# A nanobody against a bacterial lipoprotein

Our target is a bacterial lipoprotein, or possibly one domain of it. The site spans short helices, an exposed loop and several strands, mixing hydrophobic side chains with accessible backbone.

Here is the target: MVQGVTLRAIQLAMDDFLPWNTHPPRDADDSQKCLYQRESYDVFTSPGPEGVMFVSVIPNPERCDLGGPPILDVSATYAIDVRGWRILAVRQ

And here is the starting nanobody, 113 residues long: QVQLQESGGGLVQPGGSLRLSCAASGTVLRITRMGWYRQAPGKERELVASINIVGFINYAESVEGRFTISRDNVKNTLYLQMNSLKPEDTAMYYCRDIIEDSWGQGTQVTVSS

In silico complex, binder last:
Amino acid sequence: MVQGVTLRAIQLAMDDFLPWNTHPPRDADDSQKCLYQRESYDVFTSPGPEGVMFVSVIPNPERCDLGGPPILDVSATYAIDVRGWRILAVRQ
Amino acid sequence: QVQLQESGGGLVQPGGSLRLSCAASGTVLRITRMGWYRQAPGKERELVASINIVGFINYAESVEGRFTISRDNVKNTLYLQMNSLKPEDTAMYYCRDIIEDSWGQGTQVTVSS
């Protein structure tokens, strides 16, 4: 079950990480094209300080070619303000 | 608080090139989503290009293939390389930190014969 507050926090993070109209480069190989799909990522949430939720976006190695780029290069963790609904910070 | 300063605009002939720069300073989250917007007189401000923390790029359809956004995280500087410029690219170009919703003052690009 995903609660509505959590869903909204995930949406904020994903709308920054990979907006719906994002296209891979014209010379992208298959691994790169795969990484430009939202379904290629697993999303993890955890509680932060009061009023903050952490949202981590991490590529699923089984979804894209196993020989793909290092996870650290294409993952991010967002700190979401769940009171004012804004991104406070983002890190790799 | 992020402060943004654009530079590199000017007058250029059709088919020409310009490179815009956006220097970021202050409390800079250099791993945030940054973007270039433009506004022609009498028109709404529109997104030109954006780049996120992992380097994923989104271009407006009208500039794809001609413009290239890039970022130097060491210098906290965002770039927009504009090639094959057309008169319809004439506009004030703004740099934006999308997360902080901070805007620069803009730099004018004019493409005319």

Numbering runs sequentially along each chain and follows no antibody scheme. All the structures here are computed, so read every effect on binding as a prediction.

At the start, the nanobody's CDR2 loop supplies most of the contacts, with Val54 and Phe56 against the target's Phe17. From CDR1, Arg33 forms a salt bridge with target Asp16, and from CDR3, Ile99 rests on target Ile87. Each mutant is built on the best design so far, which we call the baseline.

## Around the target's Asp16 and Tyr36

The T32S, F56L, I57A, E100R mutant is predicted to bind the target far more avidly than the starting design. In CDR1, Thr32 only grazes target Val90, whereas Ser32 packs against it and hydrogen-bonds to target Asp16. In CDR2, Leu56 keeps the target's Phe17 and Tyr36, trading Leu18 and Tyr41 for Leu35, and the backbone of Ala57 gains a hydrogen bond to that same Tyr36. Arg100 in CDR3 just reaches target Leu88, while Arg33 loses its salt bridge.

Smaller side chains may let the loops settle close enough for those hydrogen bonds, though we cannot credit any one substitution. All four enter the baseline.

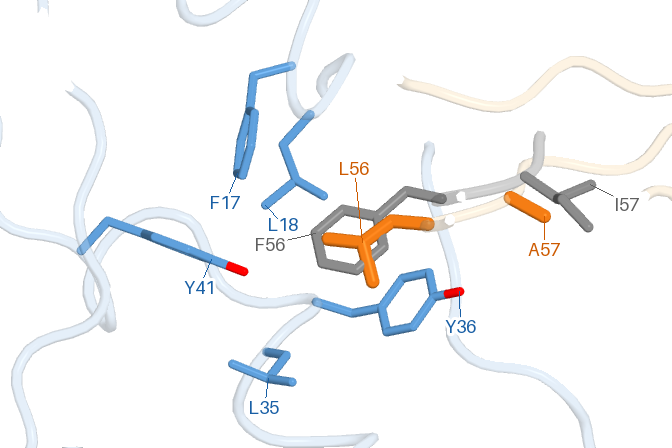
F56L and I57A near target Phe17, Leu35 and Tyr36, with old side chains in gray, new ones in orange and target residues in blue. Here and below, any dashes link polar atoms that lie close in one sampled model; a bond that most other predictions lack is treated as absent in the text.

The bottom line on S32M, N52Y, I53N and I99R is much poorer predicted binding. The model finds no reliable placement, so we can only reason from what is removed. Methionine cannot reproduce Ser32's bond to target Asp16, and tyrosine is bulky where Asn52 bonds to the backbone of target Phe17. Polar side chains also replace the isoleucines lying on the target's Val90 and Ile87. We keep the baseline.

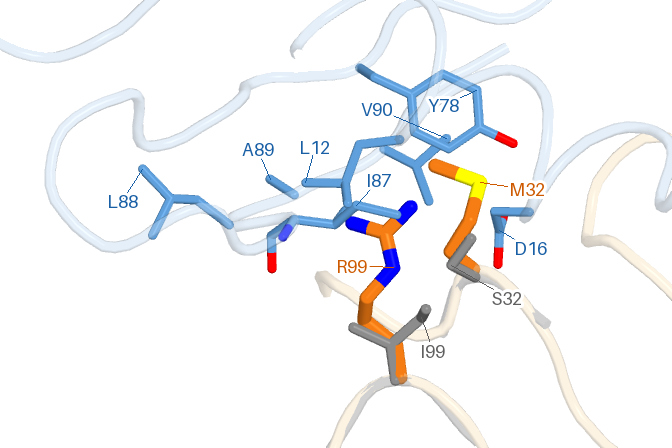
S32M and I99R, laid onto the earlier design's pose, near target Asp16, Ile87 and Val90.

With L56V and N58Q, the binder is expected to bind much less avidly, and its position on the target becomes uncertain. Valine is shorter than Leu56 and may fail to reach the target's Leu35 and Tyr36. Glutamine lengthens a side chain that already meets target Thr22. Neither substitution is kept.

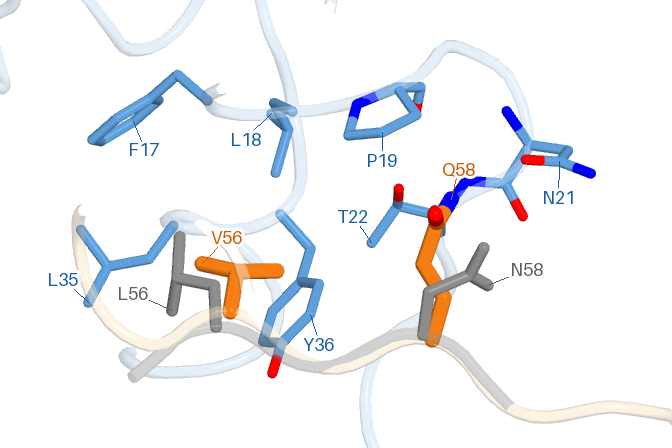
L56V and N58Q, superimposed on the earlier design's pose, with target Phe17, Thr22, Leu35 and Tyr36.

When S32G, L56Y and I99R are introduced into the baseline, predicted binding is greatly weakened. Yet Tyr56 adds a hydrogen bond to target Tyr41, and Arg99 forms a salt bridge with target Asp16 and bonds to the backbone of target Asp15. Glycine at binder position 32, however, has no hydroxyl for Asp16 and hardly meets Val90. Perhaps that loss dominates, or the new polar contacts fail to repay the cost of shedding water. The baseline stands.

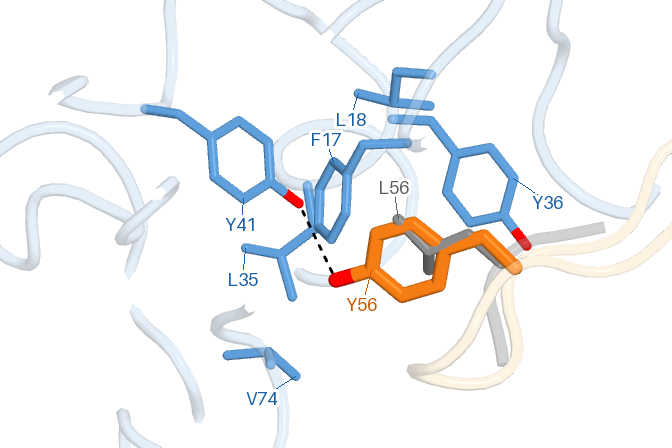
L56Y among target Phe17, Leu18, Leu35, Tyr36 and Tyr41.

The S32W, V54W, L56T, I99M form of the binder is expected to grip far less tightly, and it yields no trustworthy complex. Tryptophans replace the small Ser32, beside target Asp16, and Val54, against the target's Phe17 and Val74, so crowding is plausible. Threonine also offers less hydrophobic surface than Leu56, while methionine is more flexible than Ile99. We discard the set.

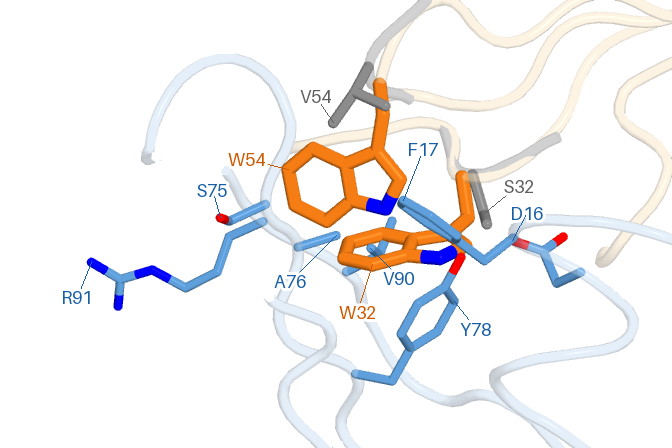
V54W and S32W, placed on the earlier design's pose, near target Asp16, Phe17 and Val90.

## CDR2 and the Phe17 patch

For L56I with N58T, the predicted outcome is a large loss of affinity. Thr58 meets target Thr22 just as asparagine does. Ile56 keeps the target's Phe17 and Tyr36 but exchanges Leu35 for Leu18. Isoleucine branches nearer the backbone than leucine, so shape may matter here, although such modest contact changes do not fully explain so large a drop. The baseline is unchanged.

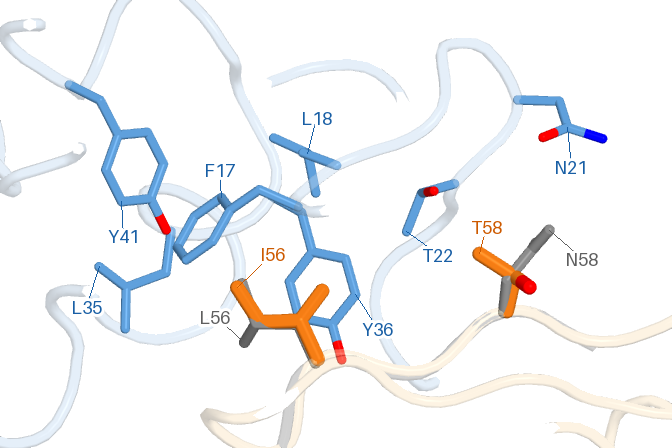
L56I and N58T beside target Phe17, Leu18, Thr22, Leu35 and Tyr36.

The S32T, V54A, L56F mutant is predicted to bind much less avidly than the baseline. Two of these substitutions restore starting residues, and much of the starting pattern returns. Binder Arg33 regains its salt bridge, but Thr32 makes no bond to target Asp16, Phe56 misses target Leu35, and Ala57 loses its bond to target Tyr36. The shorter Ala54 also gives up target Gln92. This suggests that the salt bridge is a poor exchange for the baseline's fit, and we carry nothing forward.

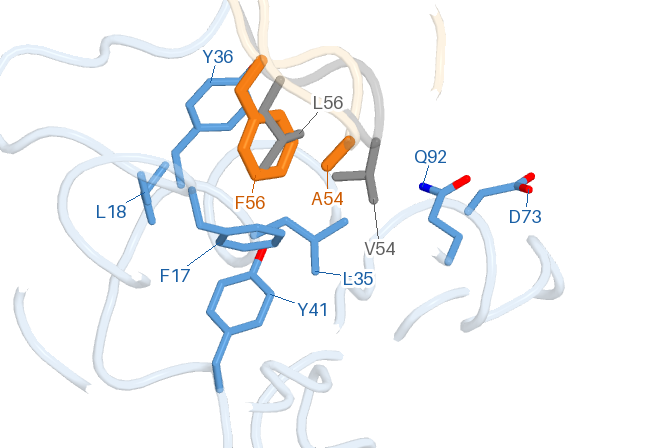
L56F and V54A with target Phe17, Leu35, Tyr36 and Gln92.

The bottom line on V54L, I99L and R100G is that predicted binding is essentially unaffected. Leu54 extends to the target's Ser75 and Ala76, while binder Leu56 slips off target Phe17. Leu99 holds target Ile87 but leaves Asp16, and Gly100 gives up a marginal contact. Elsewhere, binder Leu29 gains a backbone hydrogen bond with target Val90, and Arg33's salt bridge reappears. Gains and losses may cancel, or these positions may simply be tolerant. We stay with the baseline.

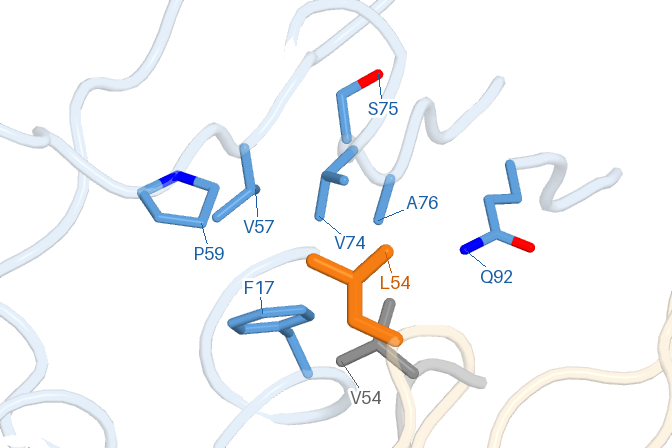
V54L near target Phe17, Val74, Ser75, Ala76 and Gln92.

## CDR1 and the Val90 strand

With I31Y, S32P, R33K and G55V, the binder is expected to attach far more weakly, and no dependable pose emerges. Proline removes Ser32's hydroxyl and constrains the loop. Lysine keeps Arg33's charge but lacks the broad guanidinium group suited to bonding with the backbone of the target's Asp16 and Phe17. The other substitutions add bulk where Ile31 and Gly55 skim the target's Val90 and Tyr36, respectively. None is retained.

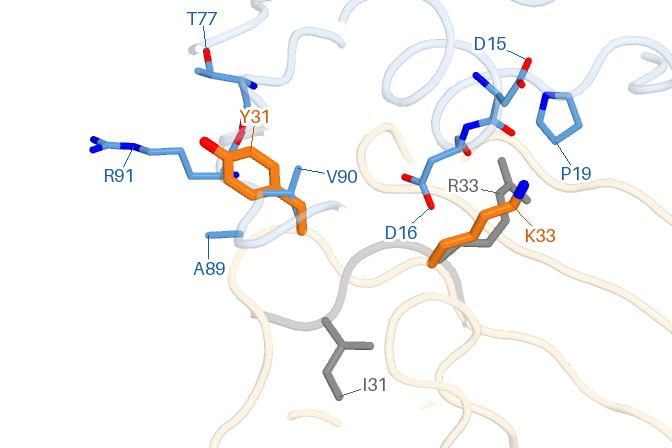
I31Y and R33K, overlaid on the earlier design's pose, near target Asp16, Pro19 and Val90.

When S32E and L56Y go into the baseline, modelled binding is sharply weakened. The pose shifts, and Glu32 makes no bond to target Asp16, as we might expect from two negative charges. Tyr56 again bonds to target Tyr41, but it loses Leu35, and binder Ala57 loses its bond to target Tyr36. Both Tyr56 mutants also remove Ser32, so we cannot judge the tyrosine alone. The baseline holds.

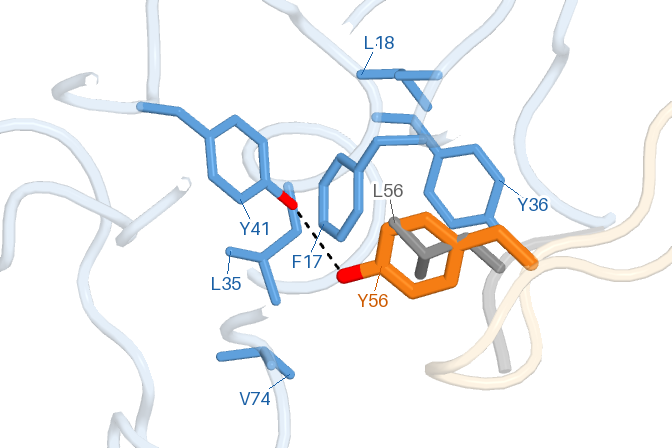
L56Y alongside target Phe17, Leu18, Tyr36 and Tyr41.

The S32I, I53Y, G55E, N58Y form is predicted to grip much less tightly, with no arrangement we can trust. Isoleucine offers no hydrogen bond to target Asp16. Tyrosines enlarge the side chains facing the target's Val90 and Thr22, and glutamate brings charge and bulk to a glycine position near target Tyr36. Any of these could disturb the fit, and we leave them all behind.

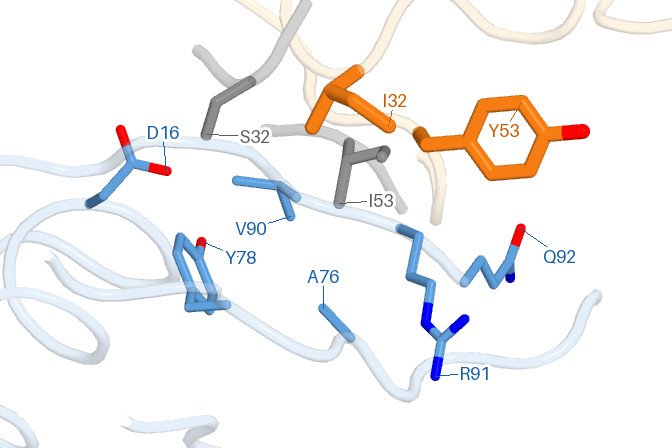
S32I and I53Y near target Asp16, Val90, Arg91 and Gln92.

For L29Y, R30T and I53V, the predicted outcome is a gain of affinity. Leu29 in CDR1 has no stable partner, but Tyr29 lays its ring against target Ala89. Thr30 brushes target Val90 much as arginine does, and Val53 in CDR2 keeps Val90 while releasing Arg91. The added packing on this strand is a reasonable explanation, though the substitutions are not tested separately. All three join the baseline.

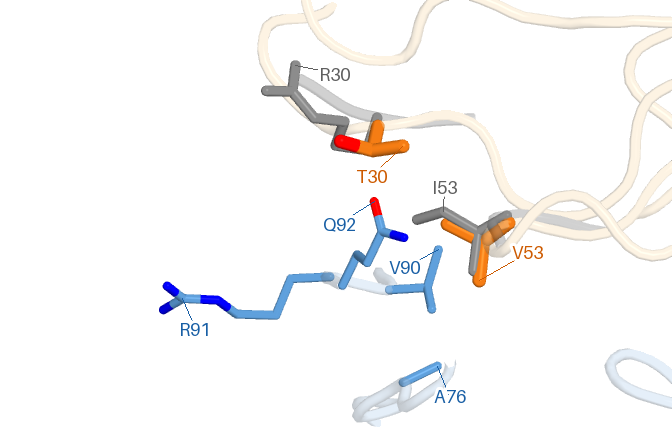
I53V and R30T beside target Ala76, Val90, Arg91 and Gln92.

The S32V, R33L, V54F, A57L mutant is expected to bind far less avidly than this new baseline, and the model cannot place it with confidence. Valine and leucine strip CDR1 of side chains that hydrogen-bond to the target's Asp16 and Phe17. Meanwhile, Phe54 and Leu57 add bulk where CDR2 already lies close to the target's Val74 and Tyr36. We keep none of them.

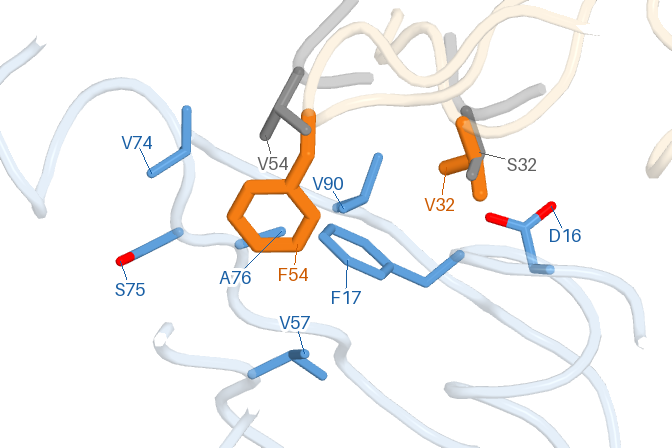
V54F and S32V, set onto the earlier design's pose, with target Asp16, Phe17, Val74 and Val90.

## From the His23 loop to Ile87

The bottom line on N58D with I99A is improved predicted binding. Asp58 keeps asparagine's size and its contact with target Thr22, and it adds a hydrogen bond to the backbone of target His23. A carboxylate is a good acceptor for a backbone NH, which may explain the gain. Ala99 largely withdraws from the target's Asp16 and Ile87, so that packing appears dispensable, although we cannot separate the two effects. Both substitutions enter the baseline.

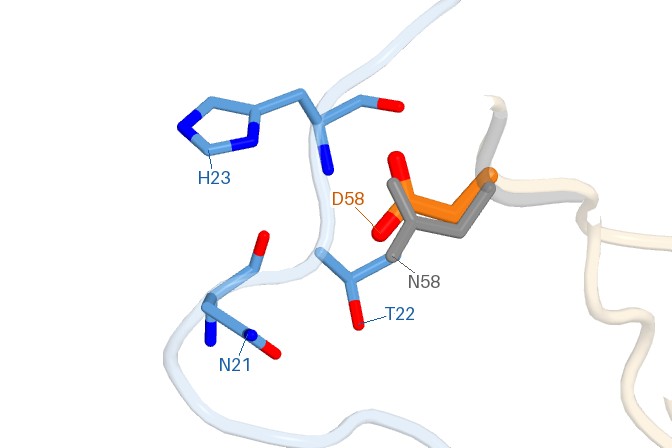
N58D next to target Asn21, Thr22 and His23.

With T30I, V53I, A57P and R100E, the binder is predicted to bind less avidly. Ile30 still only skims target Val90, Ile53 adds contact with target Phe17, and Pro57 preserves the backbone bond to target Tyr36. In the current baseline, though, Arg100 hydrogen-bonds to the backbone of target Leu88, and glutamate loses that bond. Binder Arg33 also loses the bond from its own backbone to target Asp16. These losses may outweigh the extra packing, and the baseline stays.

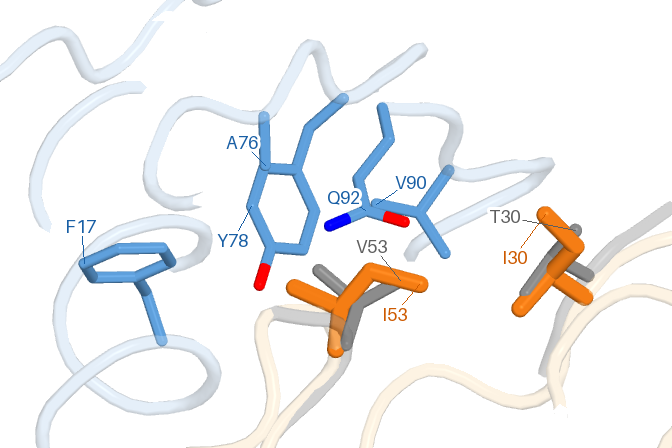
V53I and T30I near target Phe17, Val90 and Gln92.

When I31S, R33H, N52L and V54L are introduced, predicted binding falls steeply. His33 bonds to target Asp16 but does not reproduce arginine's bonds to the target backbone, and Leu52 cannot make asparagine's bond to target Phe17. The pose shifts, bringing Ser31 onto target Gln92 and Leu54 onto target Tyr36, while binder Tyr29, Ser32 and Val53 each lose a contact. Since Leu54 appears in an earlier neutral mutant, positions 33 and 52 are likelier causes. We drop the set.

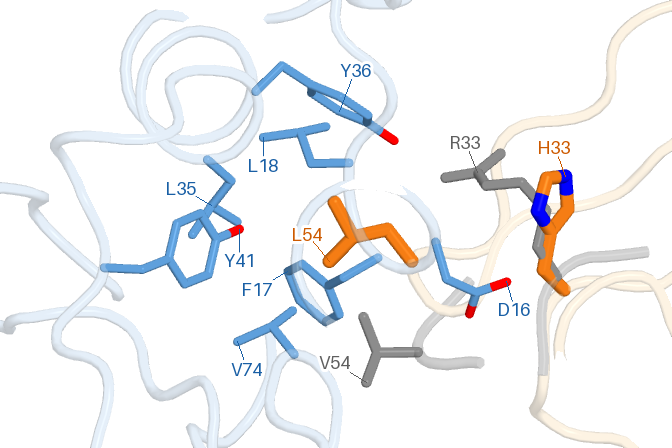
V54L and R33H with target Asp16, Phe17, Tyr36 and Val74.

The L56R, D58E form is expected to grip far less tightly, and its pose is unresolved. Arginine brings charge to the hydrophobic surface of the target's Leu35 and Tyr36. Glutamate keeps Asp58's charge, but its extra carbon may overshoot the backbone of target His23. Neither is adopted.

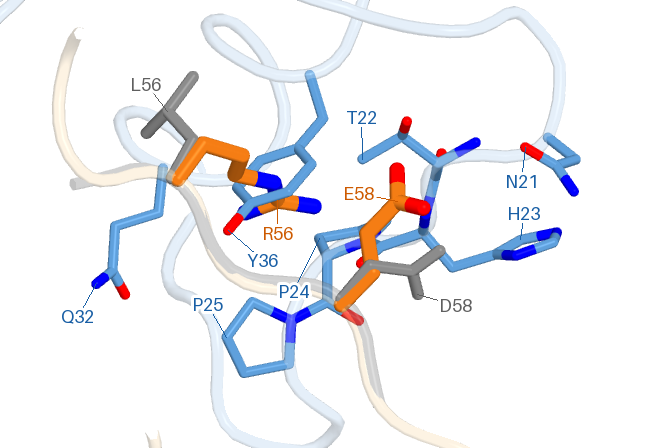
L56R and D58E, laid over the earlier design's pose, near target Thr22, His23 and Tyr36.

## The whole interface

The best design overall carries L29Y, R30T, T32S, I53V, F56L, I57A, N58D, I99A and E100R. It is predicted to bind far better than the start, and its interface is modelled with confidence.

Here is its sequence: QVQLQESGGGLVQPGGSLRLSCAASGTVYTISRMGWYRQAPGKERELVASINVVGLADYAESVEGRFTISRDNVKNTLYLQMNSLKPEDTAMYYCRDIARDSWGQGTQVTVSS

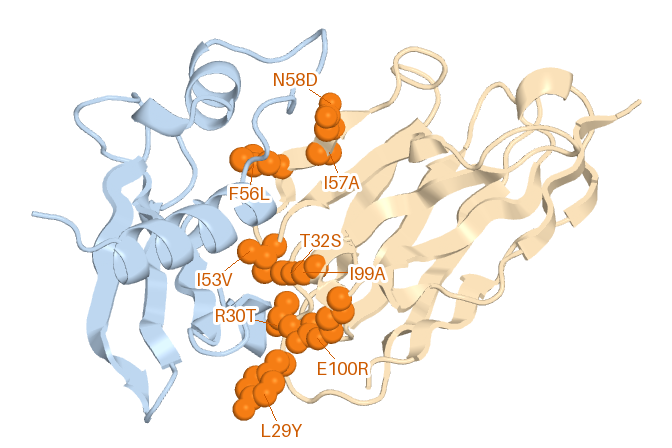
The whole final complex, with the target in pale blue, the binder in pale orange and side chains that differ from the start as orange spheres.

So what does this target want? At its Asp16 and Phe17, the predictions favor precise hydrogen bonding: a small hydroxyl from binder Ser32, and bonds to the target backbone from Arg33 and Asn52. On its hydrophobic surfaces they favor moderate aliphatic side chains, with Val53 on target Val90, valine or perhaps leucine at position 54 on target Phe17 and Val74, and Leu56 on target Leu35 and Tyr36. A small Ala57 accompanies a backbone bond to that tyrosine.

Around the rim, they favor the binder's aromatic Tyr29 on target Ala89, a short acidic Asp58 at the His23 backbone, and Arg100 at the Leu88 backbone. The unchanged framework residues Glu61 and Glu64 engage target Arg26, and position 99 can be small.

The predictions argue against replacing the binder's Ser32, Arg33, Asn52 or Leu56, putting large aromatics at positions 52 to 54, or lengthening position 58. Because the substitutions come in groups, these preferences remain inferences, but they point toward a close fit with well-placed hydrogen bonds over added bulk or extra salt bridges to Asp16.